Q: Which surface does the binder cover? The target is a response regulatory domain-containing protein from Nitrospiraceae, and the binder is a 63-residue minibinder.

Target: MGSINQSLYTKGRRLRPEVKVEKIRILLANHPLMLPDDIRNLVEEQEDMEIVGDCRGPMKILQEAGRTKADAVILAHEGTQEPGLCSQLLAVYPDLTILGVTADMTAGFVRQMCSRRHALAEIKKQDVIDRLRTAVRDPCSEREG

Starting binder: PRKRYFSDSSLDELDAAADRSARSGDFDELKAAARRVAEREGRAVRFVPARGLLPFLIQAYEQ

A: It covers two mostly helical stretches of the target, Gly57 to Arg67 and Gly84 to Val92. The binder's opening loop and first helix lie against the former, while a later loop and strand reach the latter. All structures and binding changes here are computed, not measured in a lab.

Q: Would changing binder Phe6 to Leu loosen its grip?

A: Yes, the predicted grip loosens sharply. In the parent sequence, the best design so far, this loop residue hydrogen-bonds to target Gln63 through its backbone. The variant has no reliable placement on the target. Leucine has the same backbone, so the ring may help position the loop.

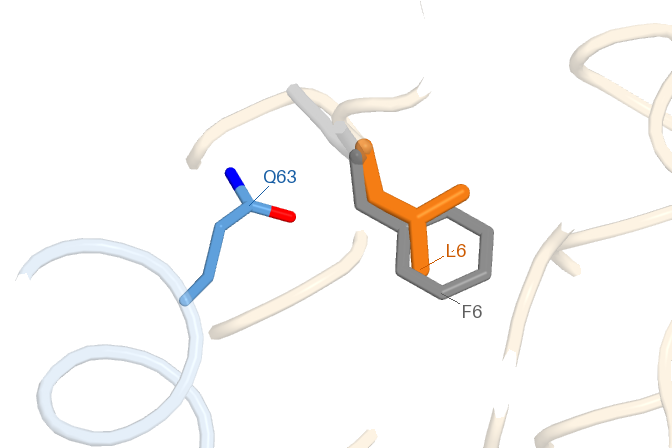
Binder Phe6 to Leu near target Gln63, with the old side chain gray, the new one orange and target residues blue. Dashes in these pictures mark polar contacts in a single prediction; the discussion ignores those that don't recur across predictions.

Q: Does Leu11 to Trp improve or worsen binding?

A: It greatly worsens predicted binding. Leu11, on the binder's first helix, nestles against target Met59, Lys60 and Gln63. With tryptophan no convincing complex emerges, perhaps because the ring is too bulky.

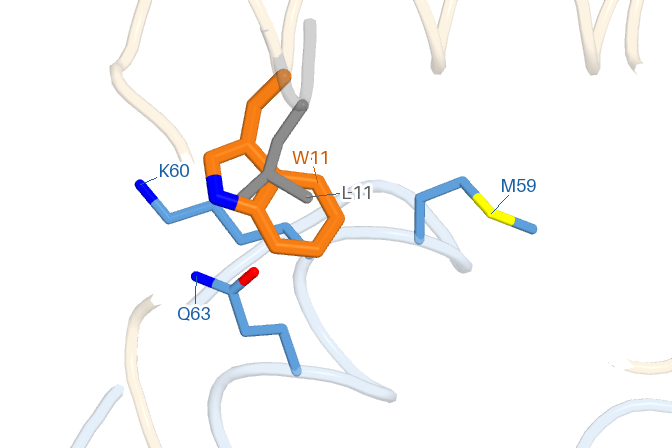
Binder Leu11 to Trp, overlaid on the parent's pose, with target Met59, Lys60 and Gln63.

Q: Up, down or flat: where does Phe6 to Lys send binding?

A: Far down, in the prediction. The binder's position becomes uncertain, and with it the backbone bond to target Gln63. Like leucine, lysine may lack the shape that supports this loop.

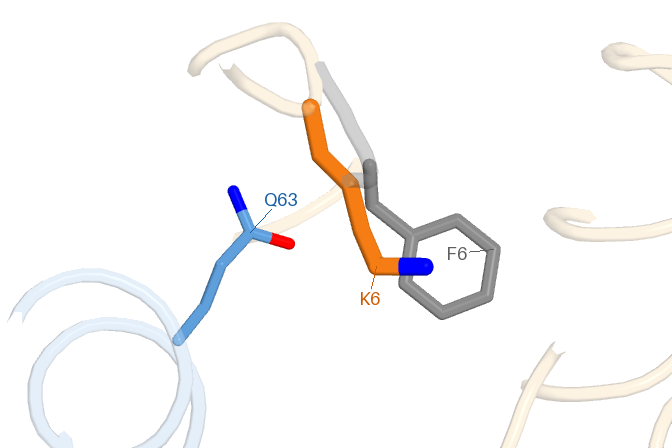
Binder Phe6 to Lys beside target Gln63.

Q: How does Leu57 to Ala fare against the parent sequence?

A: It is predicted to fare much worse. Leu57, on the binder's second strand, rests on target Gln88 and Val92. The variant finds no dependable fit, and alanine is probably too short to cover that patch.

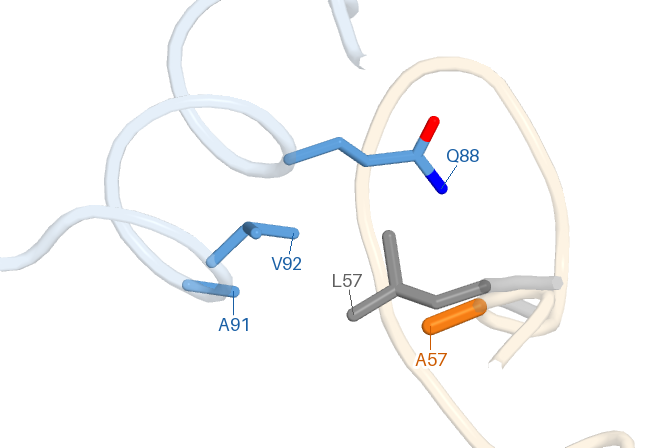
Binder Leu57 to Ala, overlaid on the parent's pose, with target Gln88, Ala91 and Val92.

Q: What happens to predicted affinity with Ala22 to Leu?

A: It rises, and this variant becomes the parent sequence. Neither residue at this first-helix position keeps contact with the target, so the contacts don't explain the gain.

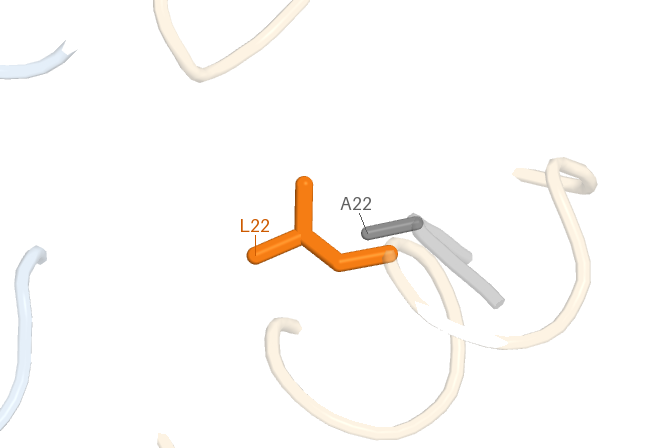
Binder Ala22 to Leu, with no target residue close enough to draw.

Q: Could Tyr5 to Gln together with Leu53 to Phe weaken the interaction?

A: Yes, it is expected to weaken severely, with no clear binding arrangement. Both are binder loop positions. Tyr5 lies against target Gln63 and Arg67, while Leu53 fits among target His31, Pro58, Gly84 and Leu85 and bonds backbone to backbone with Gly84. Neither substitution can be blamed alone.

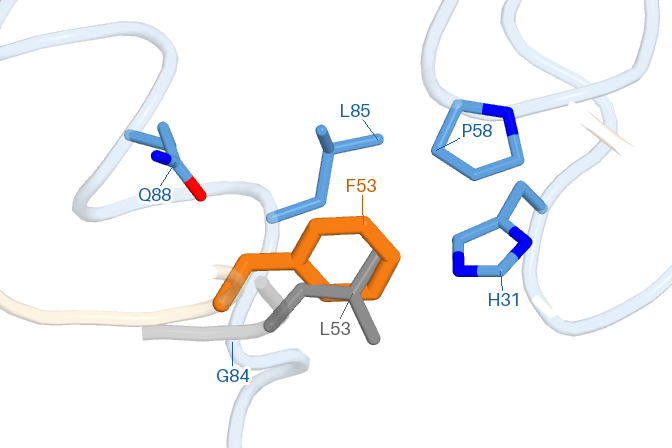
Binder Leu53 to Phe among target His31, Pro58, Gly84, Leu85 and Gln88.

Q: Would the binder lose grip with Gly52 to Lys plus Phe56 to Trp?

A: Yes, its modelled grip loosens greatly, leaving its placement uncertain. Gly52 in the binder's loop only grazes target Gly84, Ser87 and Gln88, and Phe56 in its strand brushes Gln88. The loop may need glycine's flexibility, or tryptophan may crowd the strand, but this pair cannot separate the two.

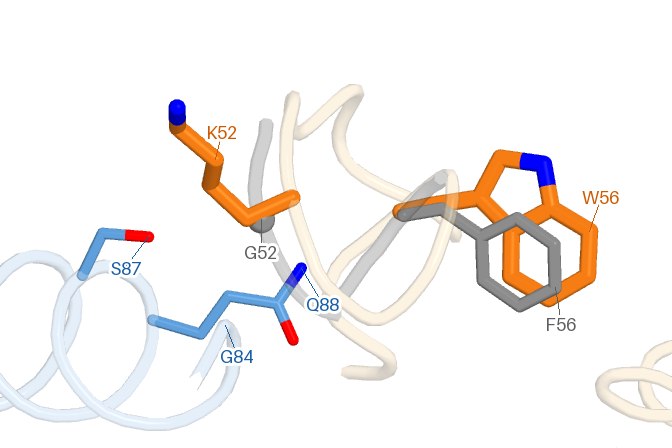
Binder Gly52 to Lys and Phe56 to Trp, overlaid on the parent's pose, with target Gly84, Ser87 and Gln88.

Q: Is binding better or worse with Ala60 to Val?

A: Worse, by prediction. Neither residue at this strand position steadily touches the target, but other contacts shift. Target Gln88 gains bonds to the backbones of binder Leu53 and Phe56 and contact with Leu54, while losing its bond to Arg51. Binder Leu57 also leaves target Val92, which may be the cost.

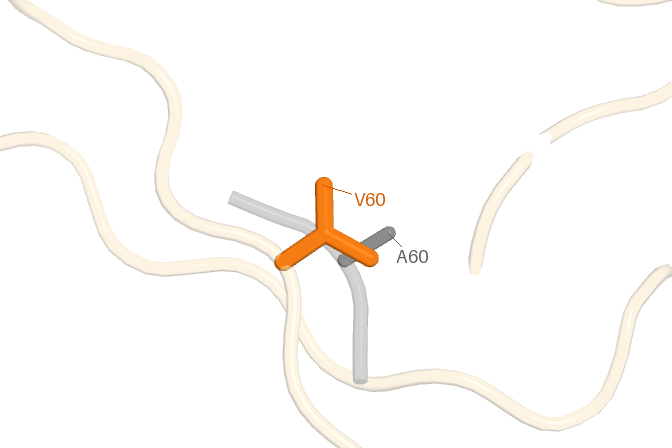
Binder Ala60 to Val, with no target residue near enough to show.

Q: Is binding up, down or flat with Tyr5 to Phe?

A: About flat, as computed, so the parent sequence keeps tyrosine. Either ring lies against target Gln63 and Arg67, suggesting that the hydroxyl adds little.

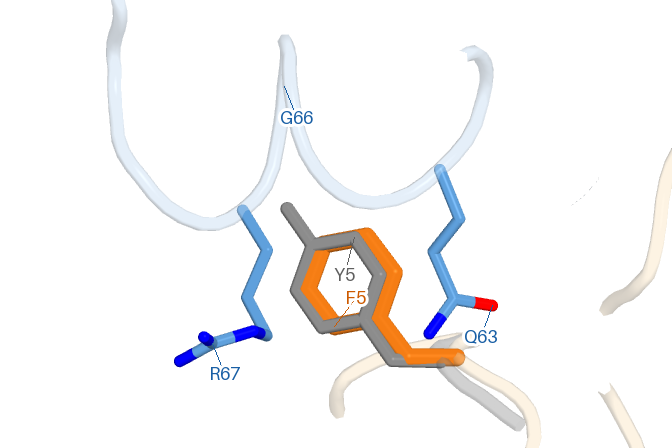
Binder Tyr5 to Phe beside target Gln63, Gly66 and Arg67.

Q: How does Leu53 to Tyr compare with the parent sequence?

A: It fares far worse in the prediction. Tyrosine still touches target His31, Pro58, Gly84 and Leu85 and adds Gln88, but the backbone bond to Gly84 disappears. Gln88 also trades its bond to binder Arg51 for one to Phe56. The larger ring may push the loop out of position.

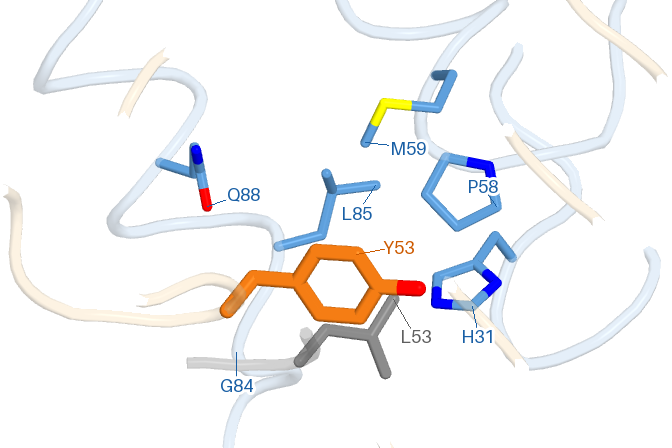
Binder Leu53 to Tyr among target His31, Pro58, Gly84, Leu85 and Gln88.

Q: How does predicted affinity respond to Leu11 to Asp?

A: It falls steeply, and no trustworthy complex forms. Leucine offers a nonpolar surface to target Met59, Lys60 and Gln63. A short, charged aspartate probably cannot replace it, so both size and greasiness seem to matter here.

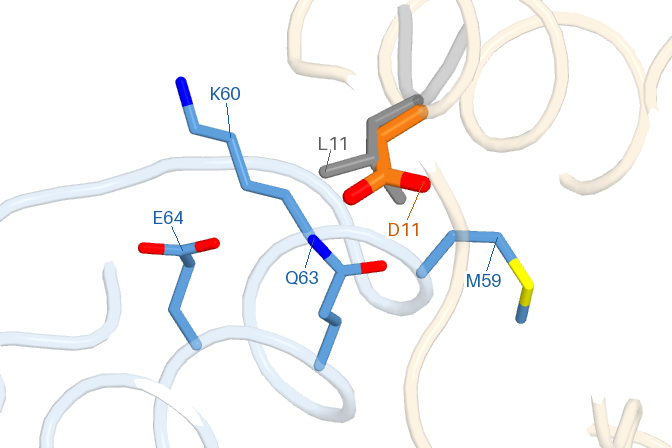
Binder Leu11 to Asp, overlaid on the parent's pose, with target Met59, Lys60, Gln63 and Glu64.

Q: Might Asp15 to Tyr with Leu57 to Met weaken binding?

A: Yes, a large loss is predicted, with no settled placement. Binder Asp15 hydrogen-bonds to the backbone of target Met59 and Lys60 near the start of a helix, where a negative charge is generally favorable. Tyrosine is unlikely to copy that, though methionine could also disturb the fit against target Gln88 and Val92.

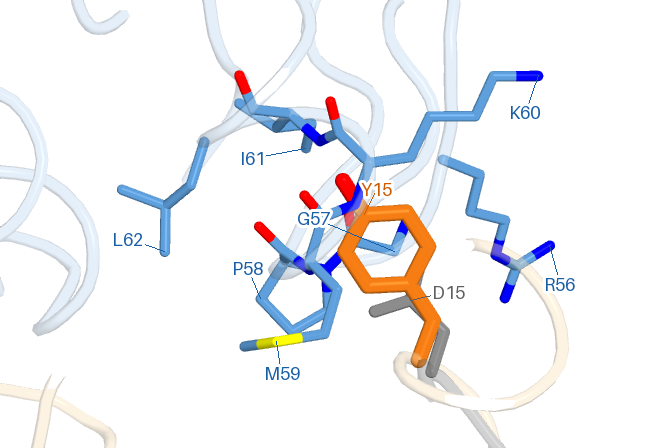
Binder Asp15 to Tyr, overlaid on the parent's pose, with target Gly57, Pro58, Met59 and Lys60.

Q: Would a Leu57 to Gln variant lose its hold?

A: Yes, its predicted hold loosens. Glutamine keeps contact with target Gln88 and Val92 and adds hydrogen bonds to Gln88. However, binder Leu54 leaves target Met59, and binder Arg51 loses its bond to Gln88. The new bonds apparently don't make up for leucine's nonpolar fit.

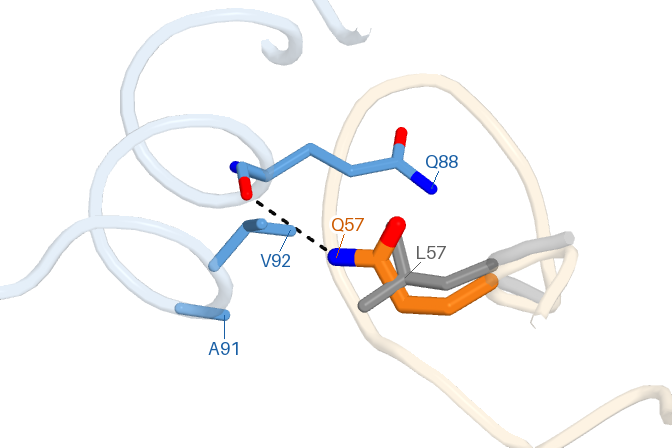
Binder Leu57 to Gln beside target Gln88, Ala91 and Val92.

Q: Does Phe56 to Leu help or hurt binding?

A: It hurts predicted binding badly. Phenylalanine only brushes target Gln88, whereas leucine bonds to it through the backbone as binder Arg51 lets go. That exchange hardly explains so large a loss; the ring may support the binder's own fold.

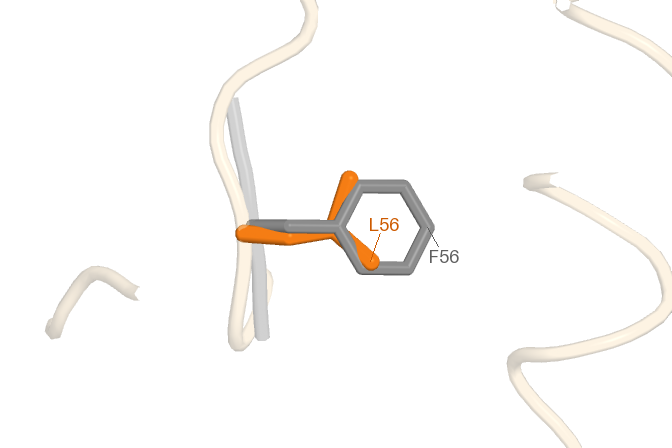
Binder Phe56 to Leu, with no target residue within drawing range.

Q: Up, down or flat for Leu57 to Tyr?

A: Predicted binding goes far down. Tyrosine keeps contact with target Val92 but not Gln88, whose bonds to the binder's backbone rearrange, and binder Leu53 leaves target His31. Alongside alanine and glutamine, this suggests that the site suits a medium-sized nonpolar side chain.

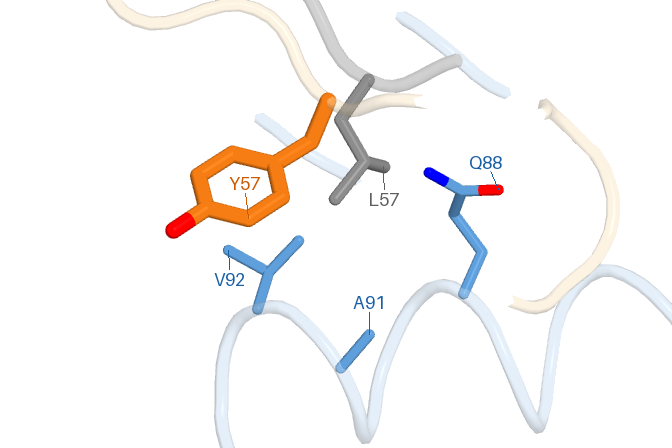
Binder Leu57 to Tyr beside target Gln88, Ala91 and Val92.

Q: How does the Ala50 to Ser variant fare?

A: It is predicted to fare better, and becomes the parent sequence, retaining Leu22. Alanine in this binder loop scarcely reaches target Gln88, while serine, with its small hydroxyl, hydrogen-bonds to it. Binder Leu53 gains a backbone bond to Gln88 too, but that also appears in losing variants, so serine's own bond is the likelier explanation.

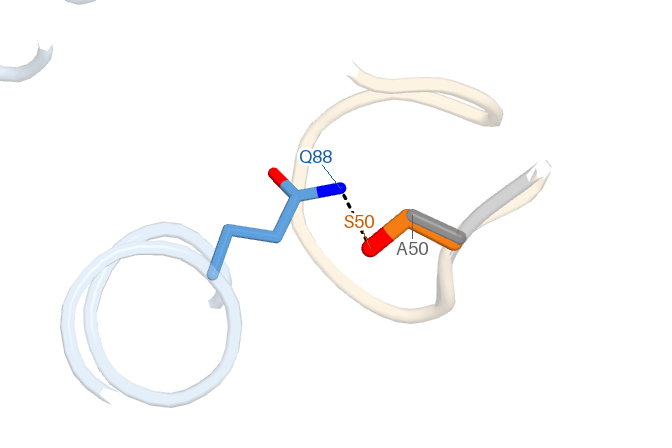
Binder Ala50 to Ser beside target Gln88.

Q: What does Asp8 to Glu do to predicted affinity?

A: It holds roughly steady, so aspartate stays. In the current parent sequence, Asp8 on the first helix hardly meets target Lys60. The longer glutamate forms a salt bridge with it, but such pairs often add little when exposed to water.

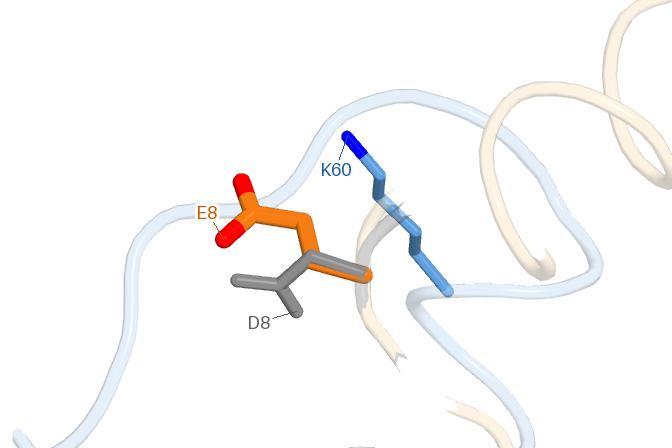
Binder Asp8 to Glu beside target Lys60.

Q: Could Val37 to Ala with Arg43 to Leu weaken the interaction?

A: Unlikely; the pair is predicted to strengthen it, and both are kept. Binder position 37 is in the second helix and 43 is in a loop. Neither has lasting target contact before or after, so the contacts offer no explanation, and neither substitution earns the credit alone.

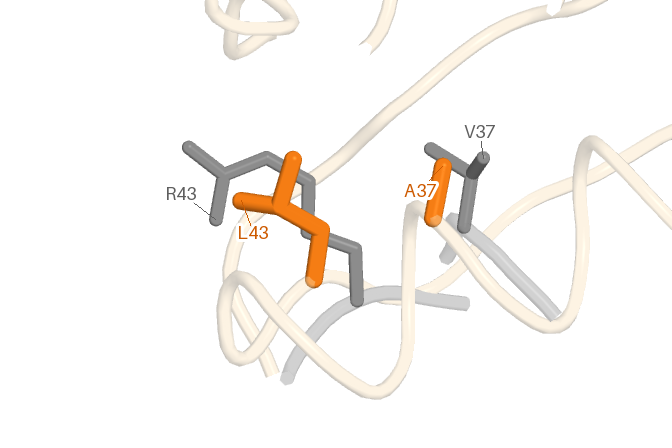
Binder Val37 to Ala and Arg43 to Leu, with no target residue close enough to draw.

Q: Which design comes out best overall?

A: The one carrying Ala22 to Leu, Val37 to Ala, Arg43 to Leu and Ala50 to Ser. Its predicted binding is far better than the starting binder's, and its interface is modelled with confidence.

Final binder: PRKRYFSDSSLDELDAAADRSLRSGDFDELKAAARRAAEREGLAVRFVPSRGLLPFLIQAYEQ

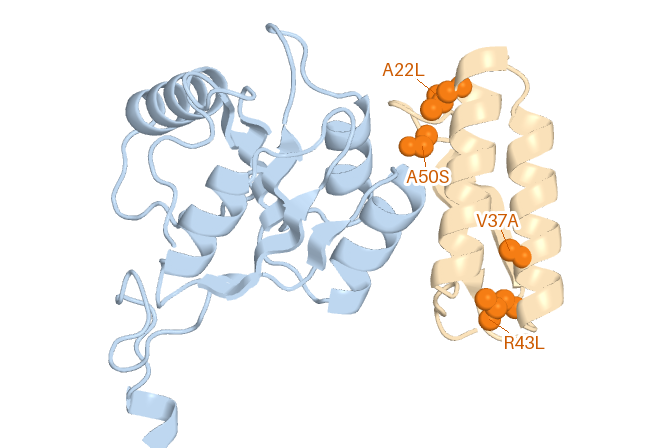
The final complex, with the target pale blue, the binder pale orange and side chains that differ from the start as orange spheres.

Q: What does this target want from a binder?

A: Around target Met59, the predictions favor nonpolar cover from binder Leu11, Leu14 and Ile58, with Asp15 bonding to the target's backbone, although only Leu11 is tested alone. They favor aromatic rings at binder positions 5 and 6, near target Gln63, with tyrosine or phenylalanine serving at 5. In the final model, binder Asp12 pairs with target Lys60, while binder Asp8 sits near the like charge of target Glu64.

Along the other stretch, they favor leucine at binder position 53, its backbone bonded to target Gly84, leucine at 57 against target Val92, and a small hydrogen-bonding serine at 50 facing target Gln88.

They disfavor large rings at binder positions 11, 53 and 57, a negative charge at 11, a tiny or polar residue at 57, and losing the ring of Phe6 or Phe56. Extra hydrogen bonds or salt bridges do not by themselves ensure better predicted binding, and positions away from the interface can move it either way.